# An antibody Fv against a protein adenylyltransferase

The starting design is an antibody Fv modelled against a protein adenylyltransferase, whose sequence here may represent a single domain. Structures and binding changes alike are computed predictions, not measurements.

Target: MYVIETLRRHGKEIRERFSVRRMGVFGSYARGDQREGSDVDILVEFDKPTFDNFMDLSIYLKDLLGKEVDLVTPNSLSPYIRPMVEKEVVWCG

Starting design: VH: QVQLVQSGAEVKKPGASVKVSCKASGYTVGRYRIHWVRQAPGQGLEWVGWIKLRSGLIFYAQKFRGRVTMTRDTSISTAYMELSRLRSDDTAVYYCARLLSSSVYRALAYWGRGTLVTVSS VL: QAVLTQPPSVSGAPGQRVTISCTGSSSDTEAFALVHWYQQLPGTAPKLLIYGNNKRPSGVPDRFSGSKSGTSASLAITGLQAEDEADYYCQSNDEFFNITVFGGGTQLTVL

This is the structural model for those sequences.
Amino acid sequence: MYVIETLRRHGKEIRERFSVRRMGVFGSYARGDQREGSDVDILVEFDKPTFDNFMDLSIYLKDLLGKEVDLVTPNSLSPYIRPMVEKEVVWCG
Amino acid sequence: QVQLVQSGAEVKKPGASVKVSCKASGYTVGRYRIHWVRQAPGQGLEWVGWIKLRSGLIFYAQKFRGRVTMTRDTSISTAYMELSRLRSDDTAVYYCARLLSSSVYRALAYWGRGTLVTVSS
Amino acid sequence: QAVLTQPPSVSGAPGQRVTISCTGSSSDTEAFALVHWYQQLPGTAPKLLIYGNNKRPSGVPDRFSGSKSGTSASLAITGLQAEDEADYYCQSNDEFFNITVFGGGTQLTVL
């Protein structure tokens, strides 16, 4: 599965089009234990956090990866899960 | 095709705990958010929180933090919601619901039939 | 902390048009950019009726429609039928905090 590599390859476009400061994969695709039909869990930090940037990035990533994505921001992580997600995340740029 | 099958009705005393299950079934067993929403008799819908089965990512509505625990068993595609220190005003139907898709609209397209939890002395 | 406000009840005669409003409590339109609507018949689970402000899932008749302007969303039902008598809920998400909020619900009575 080429999710992380594909995201890294498109990193410049993602940062420029959607005002992304950095973006990473966590969950099953970061651990390598994903199954067919697994969502891609993506942690994104925006320079300009607008609804348009969030929504347009979500659509772009779904089309790019051909998979369902679950896009979250650091503020959307609960205090109990945030440390584990941050330890697990594989940054793509 | 997608079905959310919930555990049966529960009768509990004040101070007890209840654990409700929600088994997702269908031919595509995906990883997705399961929302928990409750409805007291004659009242509106109240969001309790959500869990993502594969990652274990969890969000609780502020009202329930400290009393609710959401868990899952990914091997059987089942989400659980446990509510502790029950009070009579926790009497409600507890629904699980799944998103239409995980990405774009995050609307609740698939609903279980609900689990009635009655808290009485 | 966001609140979605709906009228407690609305009514209409068969064949008529009714609208149900859903208004956010905050001037922050980013937190309520997408509004979804649910129909709940007595004794049943809610059913998704409209998503993404104005989109209908398969199987929902085109006499149900949604719209949004600013902090206010609206569900319209035309050609009102007796079986439309139900409770209707709006819902939105704060995507940056992953918080889900329901409106208080609107009881539709068909006269």
């Amino acid at each position: 599965m080429y999710v992380i590599e594909t995201l890294r390859r498109h990193g410049k476009e993602i940062r420029e089009r959607f005002s992304v400061r950095r973006m990473g994969v966590f969950g099953s695709y970061a651990r390598g234990d994903q199954r067919e039909g697994s969502d891609v869990d993506i942690l994104v930090e925006f320079d300009k956090p607008t609804f348009d940037n969030f929504m347009d990035l979500s659509i772009y990533l779904k089309d790019l990866l051909g998979k369902e994505v679950d896009l979250v921001t650091p503020n959307s992580l609960s205090p109990y899960i945030r440390p584990m997600v941050e330890k697990e995340v594989v940054w793509c740029g | 095709q997608v079905q959310l099958v919930q555990s049966g009705a529960e009768v509990k005393k004040p101070g007890a705990s209840v654990k409700v299950s929600c088994k997702a079934s269908g031919y595509t067993v995906g990883r997705y958010r399961i929302h928990w929403v409750r409805q007291a008799p004659g009242q509106g819908l109240e969001w309790v929180g959500w869990i993502k089965l594969r990652s274990g990512l969890i969000f609780y509505a502020q009202k329930f933090r400290g009393r609710v625990t959401m868990t899952r068993d990914t091997s059987i595609s089942t989400a659980y919601m446990e509510l502790s220190r029950l009070r009579s005003d926790d009497t409600a139907v507890y629904y699980c619901a799944r998103l239409l898709s995980s990405s774009v609209y995050r609307a609740l397209a698939y609903w279980g039939r609900g689990t009635l939890v009655t808290v009485s002395s | 902390q966001a609140v979605l406000t709906q009228p407690p009840s609305v009514s209409g005669a068969p064949g008529q048009r009714v609208t149900i409003s859903c208004t956010g409590s905050s001037s922050d339109t980013e937190a309520f950019a997408l509004v979804h609507w649910y129909q709940q018949l007595p004794g049943t689970a809610p059913k998704l009726l409209i998503y993404g402000n104005n989109k209908r899932p398969s199987g929902v008749p085109d006499r149900f429609s949604g719209s949004k302007s600013g902090t206010s969303a609206s569900l319209a039902i035309t050609g009102l039928q007796a079986e439309d008598e139900a409770d209707y809920y709006c819902q939105s998400n704060d995507e940056f905090f992953n918080i889900t909020v329901f409106g208080g619900g609107t009881q539709l009575t068909v006269l």

Numbering runs sequentially along each chain. The heavy chain faces an acidic patch: heavy K52 forms salt bridges with target D39, D41 and D70, and heavy R33 and R106 also pair with D70. The light chain covers a more hydrophobic surface, with light A33 and L34 against target F51, and light F96 among target F46, P49, T50, F54 and T73.

Each candidate makes one change to the template, the best design so far, and is compared with it.

## CDR-H3 and CDR-L1

The heavy S102→Y candidate shows reduced predicted binding. In the template, the serine hydrogen-bonds to target D39 and the backbone of target V69. The tyrosine cannot be placed reliably, but its ring probably holds the hydroxyl too far out to make those bonds.

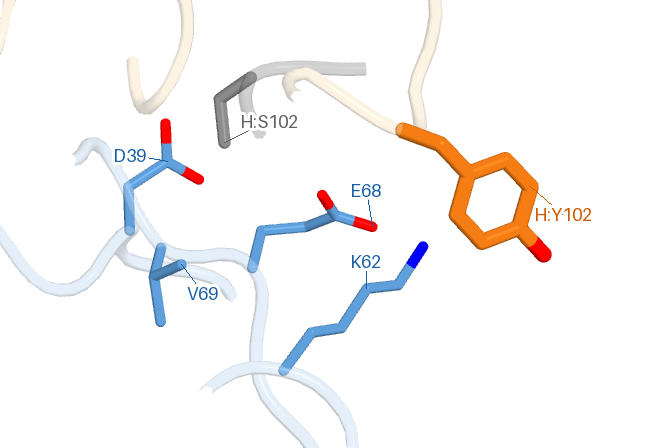
Heavy S102→Y laid onto the template's pose, with the old side chain gray, the new one orange, and target D39, K62, E68 and V69 blue. These views use one predicted model apiece and draw its polar contacts as dashes; only those that persist from model to model count as bonds in the text.

Light A33→D is predicted to make a far worse binder than the template. The alanine's methyl group rests against F51 in a target helix. The aspartate's position is uncertain, though pressing a charge against an aromatic ring is a likely cost.

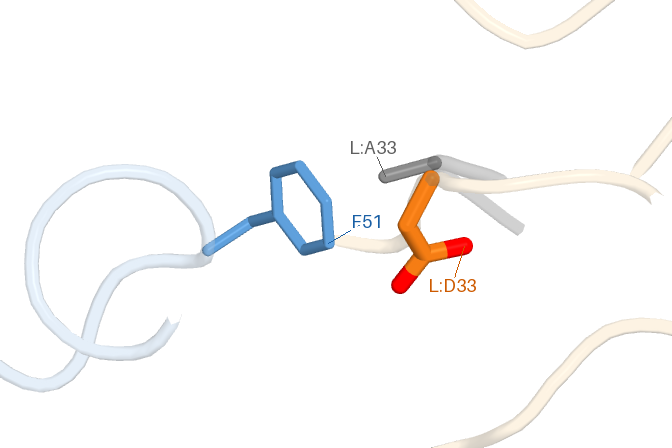
Light A33→D beside target F51.

Calculations indicate that heavy S103→Q disfavors complex formation. The serine hydrogen-bonds to target E68 and lies against target V69. No dependable pose emerges for glutamine, so a need for serine's compact shape is only an inference.

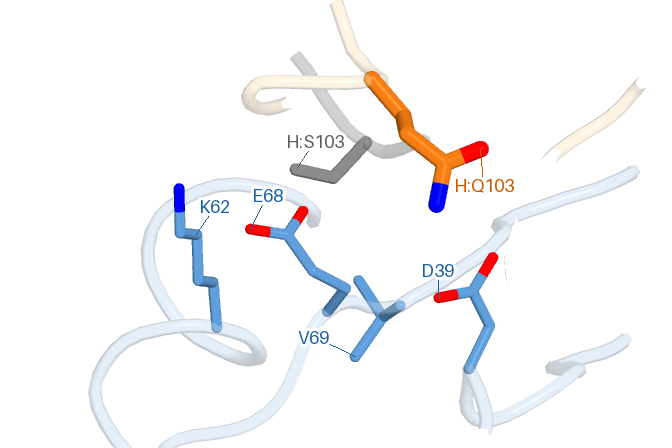
Heavy S103→Q laid onto the template's pose, with target D39, K62, E68 and V69.

## CDR-H1 and the target's G37–D39 loop

The computed verdict on heavy R31→S is improved binding. The arginine only grazes target G37 and D39, and the serine is similarly loose against G37, S38 and D39. Elsewhere, light F97 loses its packing on target N75. These contacts do not explain the gain, although a small side chain may sit more easily beside this loop. The candidate becomes the template.

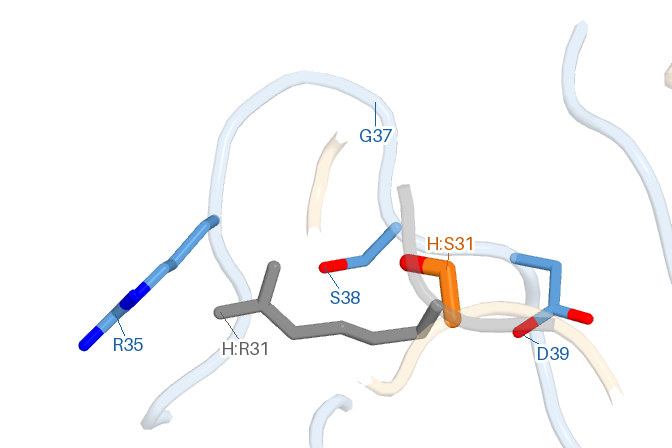
Heavy R31→S with target R35, G37, S38 and D39.

The heavy Y32→N candidate shows weaker modelled binding. The tyrosine brushes target D39 and E68, whereas asparagine reaches only D39. So little direct contact is lost that the ring may matter more for supporting its own loop.

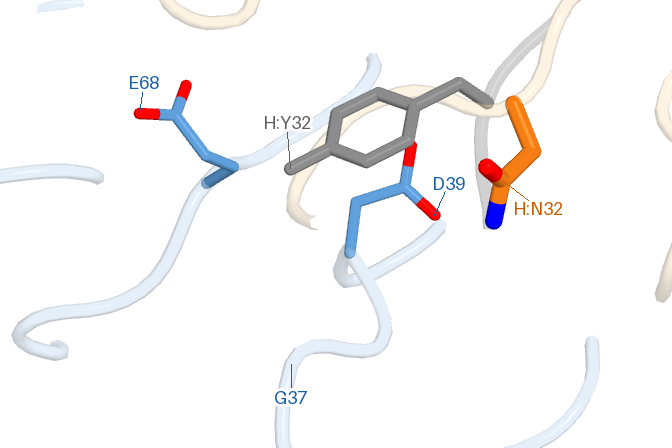
Heavy Y32→N near target G37, D39 and E68.

## CDR-L3 and the heavy-chain loops

Light E95→F is expected to bind about as well as the template. The glutamate lies against target F54, and phenylalanine extends that contact to target F51 and M55. Other contacts shift both ways: the backbone of heavy I58 gains a hydrogen bond to target S78, for example, while heavy F59 leaves target S76. The extra hydrophobic packing brings no clear net benefit, so glutamate stays.

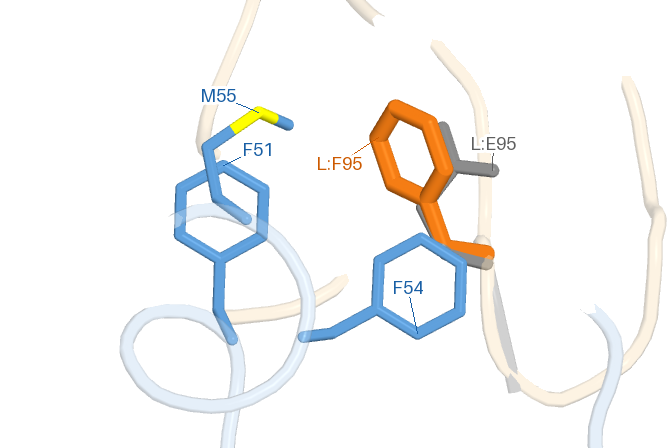
Light E95→F with target F51, F54 and M55.

By calculation, heavy S101→N is roughly neutral toward complex formation. Both small polar side chains only skim target E68. Heavy S31 and light F97 gain packing on target S38 and N75 respectively, while heavy V104 loses target M55. The template keeps its serine.

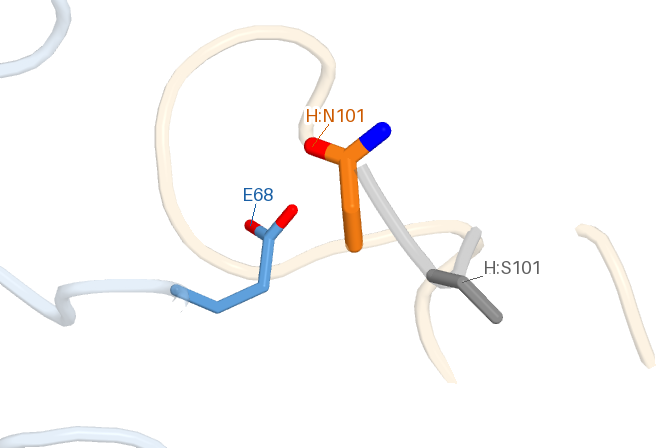
Heavy S101→N beside target E68.

For heavy F59→L, the predicted verdict is essentially unchanged binding. The ring rests on target S76 and L77, while the smaller leucine hardly reaches S76. A new hydrogen bond from heavy S31 to target D39, and light F97 settling against target N75, may compensate. The change is not carried forward.

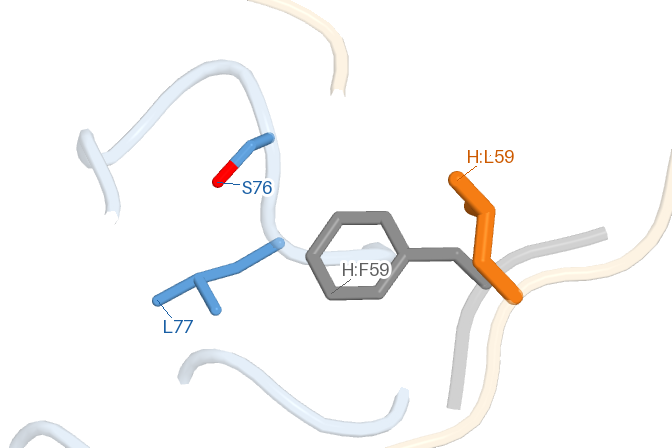
Heavy F59→L with target S76 and L77.

## Around target E68, V69 and D70

The heavy Y32→V candidate shows greatly reduced predicted binding. The tyrosine's contacts with target D39 and E68 are faint, and the valine cannot be positioned with confidence. Since a polar and an aliphatic replacement both fall short, the aromatic ring itself may be what counts.

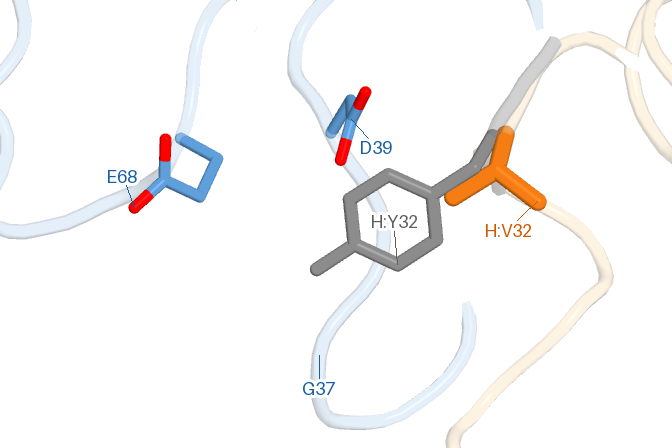
Heavy Y32→V near target G37, D39 and E68.

Heavy R33→H is modelled as a much poorer binder than the template. The arginine forms a salt bridge with D70 on a target strand. Histidine is shorter and mostly uncharged at neutral pH, so it probably cannot keep that pairing, though its pose is unresolved.

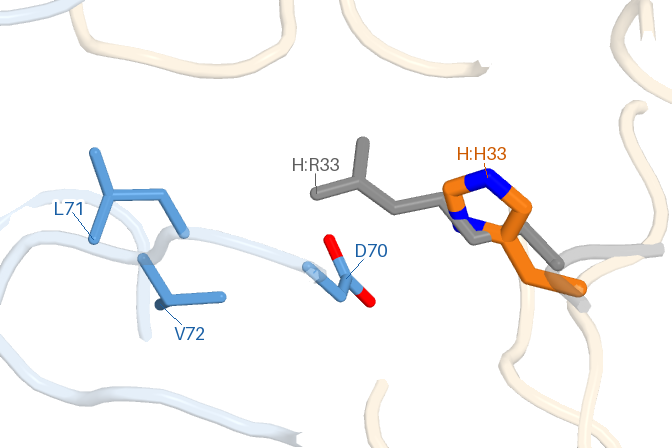
Heavy R33→H with target D70, L71 and V72.

Calculations suggest that heavy S103→V works against complex formation. In the current template the serine's backbone hydrogen-bonds to target E68, and valine keeps that bond. Heavy V104 even gains packing on target S58, as does light F97 on target F54. The contacts leave the loss unexplained.

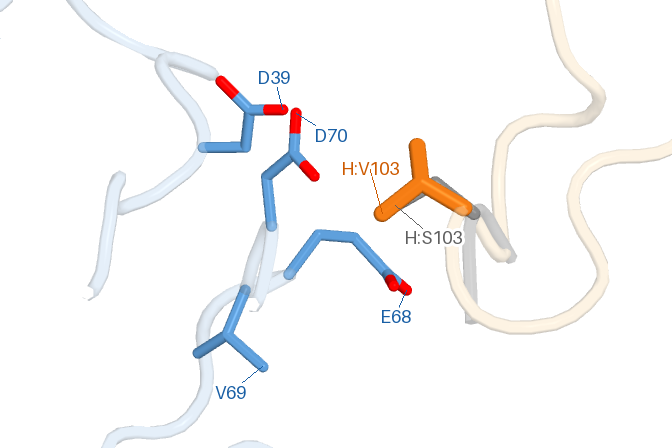
Heavy S103→V with target D39, E68, V69 and D70.

The computed verdict on heavy S103→E is sharply reduced binding. Without a trustworthy pose, the fate of the backbone bond to target E68 is unknown. Glutamine, valine and glutamate are all larger than serine, which suggests limited room. Repulsion from E68 could explain why the acid fares worst.

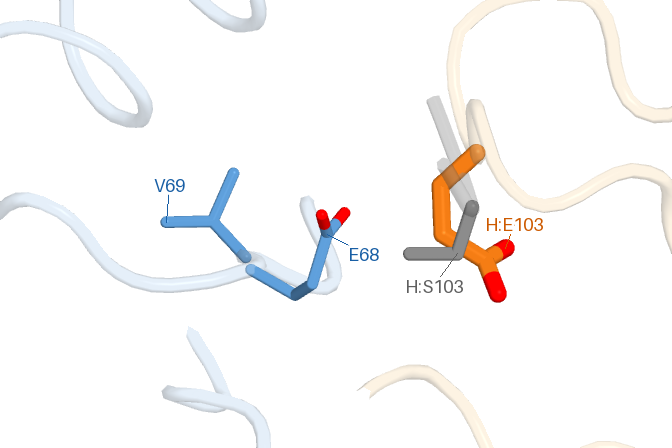
Heavy S103→E beside target E68 and V69.

## CDR-H2 and the surrounding loops

The heavy R54→D candidate shows improved predicted binding. The arginine hydrogen-bonds to the backbone of target D33 and leans on target R35, but its positive charge sits close to target R31 and R35. With aspartate, the binder's backbone bonds to target R31, and heavy S31 gains a hydrogen bond to target D39. Relief of repulsion between the arginines plausibly outweighs placing a new acid near target D39 and D41. This candidate becomes the template.

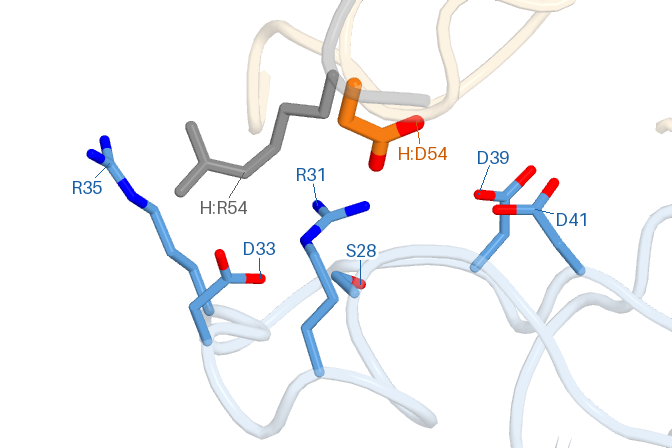
Heavy R54→D with target S28, R31, D33, R35, D39 and D41.

Light F97→I is predicted to be about as good a binder as the template. The phenylalanine has no consistent target contact in this template, and isoleucine just brushes target N75 and S76. Heavy I58 and F59 gain contacts with target S78, while heavy S31 and Y32 lose hydrogen bonds to target D39. These shifts may cancel, and phenylalanine is retained.

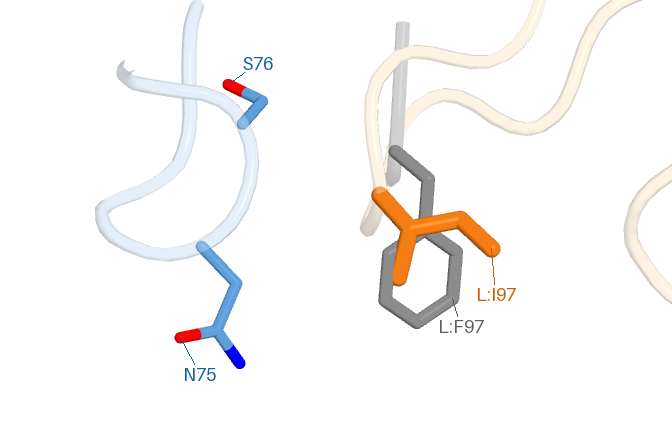
Light F97→I near target N75 and S76.

Calculations indicate that heavy S101→W strongly disfavors complex formation. Serine grazes target E68, and tryptophan adds only a slight touch on target K62. The losses appear in CDR-H1, where heavy T28 lets go of target E36 and G37, and heavy S31 loses its bond to the backbone of target D39. Since asparagine is tolerated, the indole's bulk may be displacing that loop.

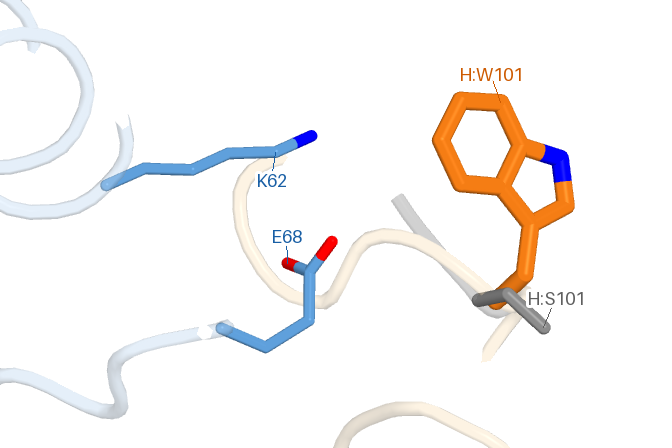
Heavy S101→W with target K62 and E68.

The modelled verdict on heavy K52→R is much weaker binding. Lysine pairs with target D39, D41 and D70 together. Arginine keeps the bridges to D41 and D70 but merely lies against D39, and heavy T28 loses its bond to the backbone of target E36. The charge is unchanged, so lysine's compact tip probably fits this cluster better than a broad guanidinium group.

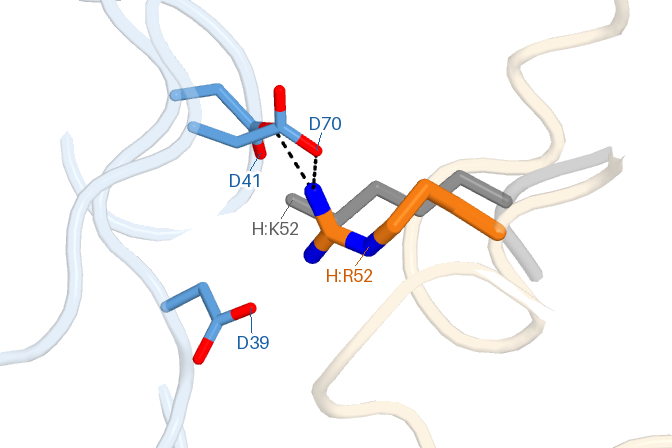
Heavy K52→R with target D39, D41 and D70.

The heavy S31→Y candidate shows lower predicted binding. Serine hydrogen-bonds to both the side chain and backbone of target D39. Tyrosine instead bonds to target R35 and lies along R35, G37 and S38. Meanwhile heavy T28 loses target E36 and G37, and the backbone of heavy Y32 loses its bond to target D39. Like arginine, tyrosine may be too large to let CDR-H1 settle against D39.

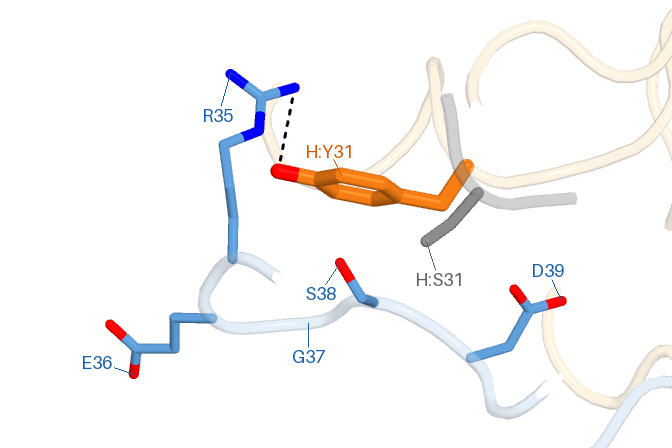
Heavy S31→Y with target R35, E36, G37, S38 and D39.

Heavy G56→I is predicted to make a far better binder than the template. Glycine scarcely reaches target I81, whereas isoleucine packs against M84 and V85 on a target helix. Covering these hydrophobic side chains is the likely source of the gain. CDR-H3 may also contribute, as heavy S101 and S102 gain hydrogen bonds to target E68 and D39 respectively. The change is kept.

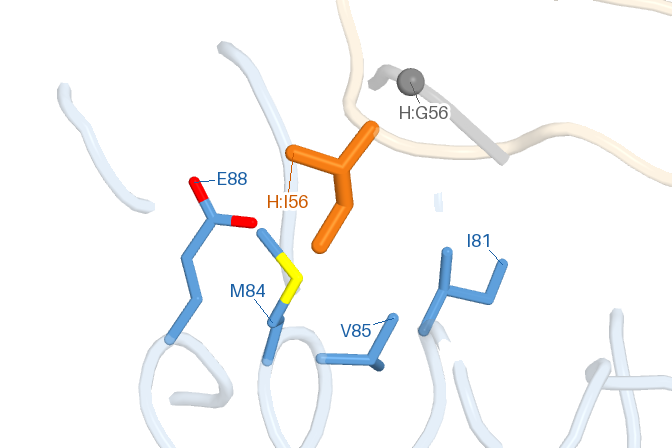
Heavy G56→I with target I81, M84, V85 and E88.

## The whole interface

The best design overall carries heavy R31→S, R54→D and G56→I, with the light chain unchanged. Its predicted binding is far better than the starting design's, and its interface is modelled with confidence.

Final design: VH: QVQLVQSGAEVKKPGASVKVSCKASGYTVGSYRIHWVRQAPGQGLEWVGWIKLDSILIFYAQKFRGRVTMTRDTSISTAYMELSRLRSDDTAVYYCARLLSSSVYRALAYWGRGTLVTVSS VL: QAVLTQPPSVSGAPGQRVTISCTGSSSDTEAFALVHWYQQLPGTAPKLLIYGNNKRPSGVPDRFSGSKSGTSASLAITGLQAEDEADYYCQSNDEFFNITVFGGGTQLTVL

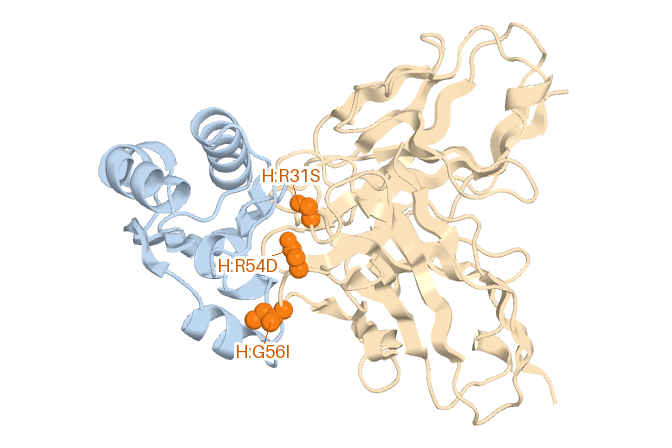
The final complex, with the target pale blue, the binder pale orange, and side chains that differ from the start as orange spheres.

Against this target, the predictions favor precisely placed positive charge: lysine at heavy 52 for target D39, D41 and D70, and arginine at heavy 33 for D70. At heavy 54, near the target's own arginines, they prefer aspartate to arginine. Serines at heavy 31, 102 and 103 suit the close approach to target D39 and E68–V69, and tyrosine is preferred at heavy 32.

On the hydrophobic surfaces, they favor isoleucine at heavy 56 against target M84 and V85, and alanine over an acid at light 33 against target F51. Heavy R106 and light F96 hold the same contacts in the starting and final models, though no candidate tests them. Light 95, light 97 and heavy 59 tolerate the replacements tried, without predicted gain.

The predictions argue against bulky side chains at heavy 31, 101 and 102, enlarging heavy 103 (especially with an acid), and treating the basic residues around target D70 as interchangeable.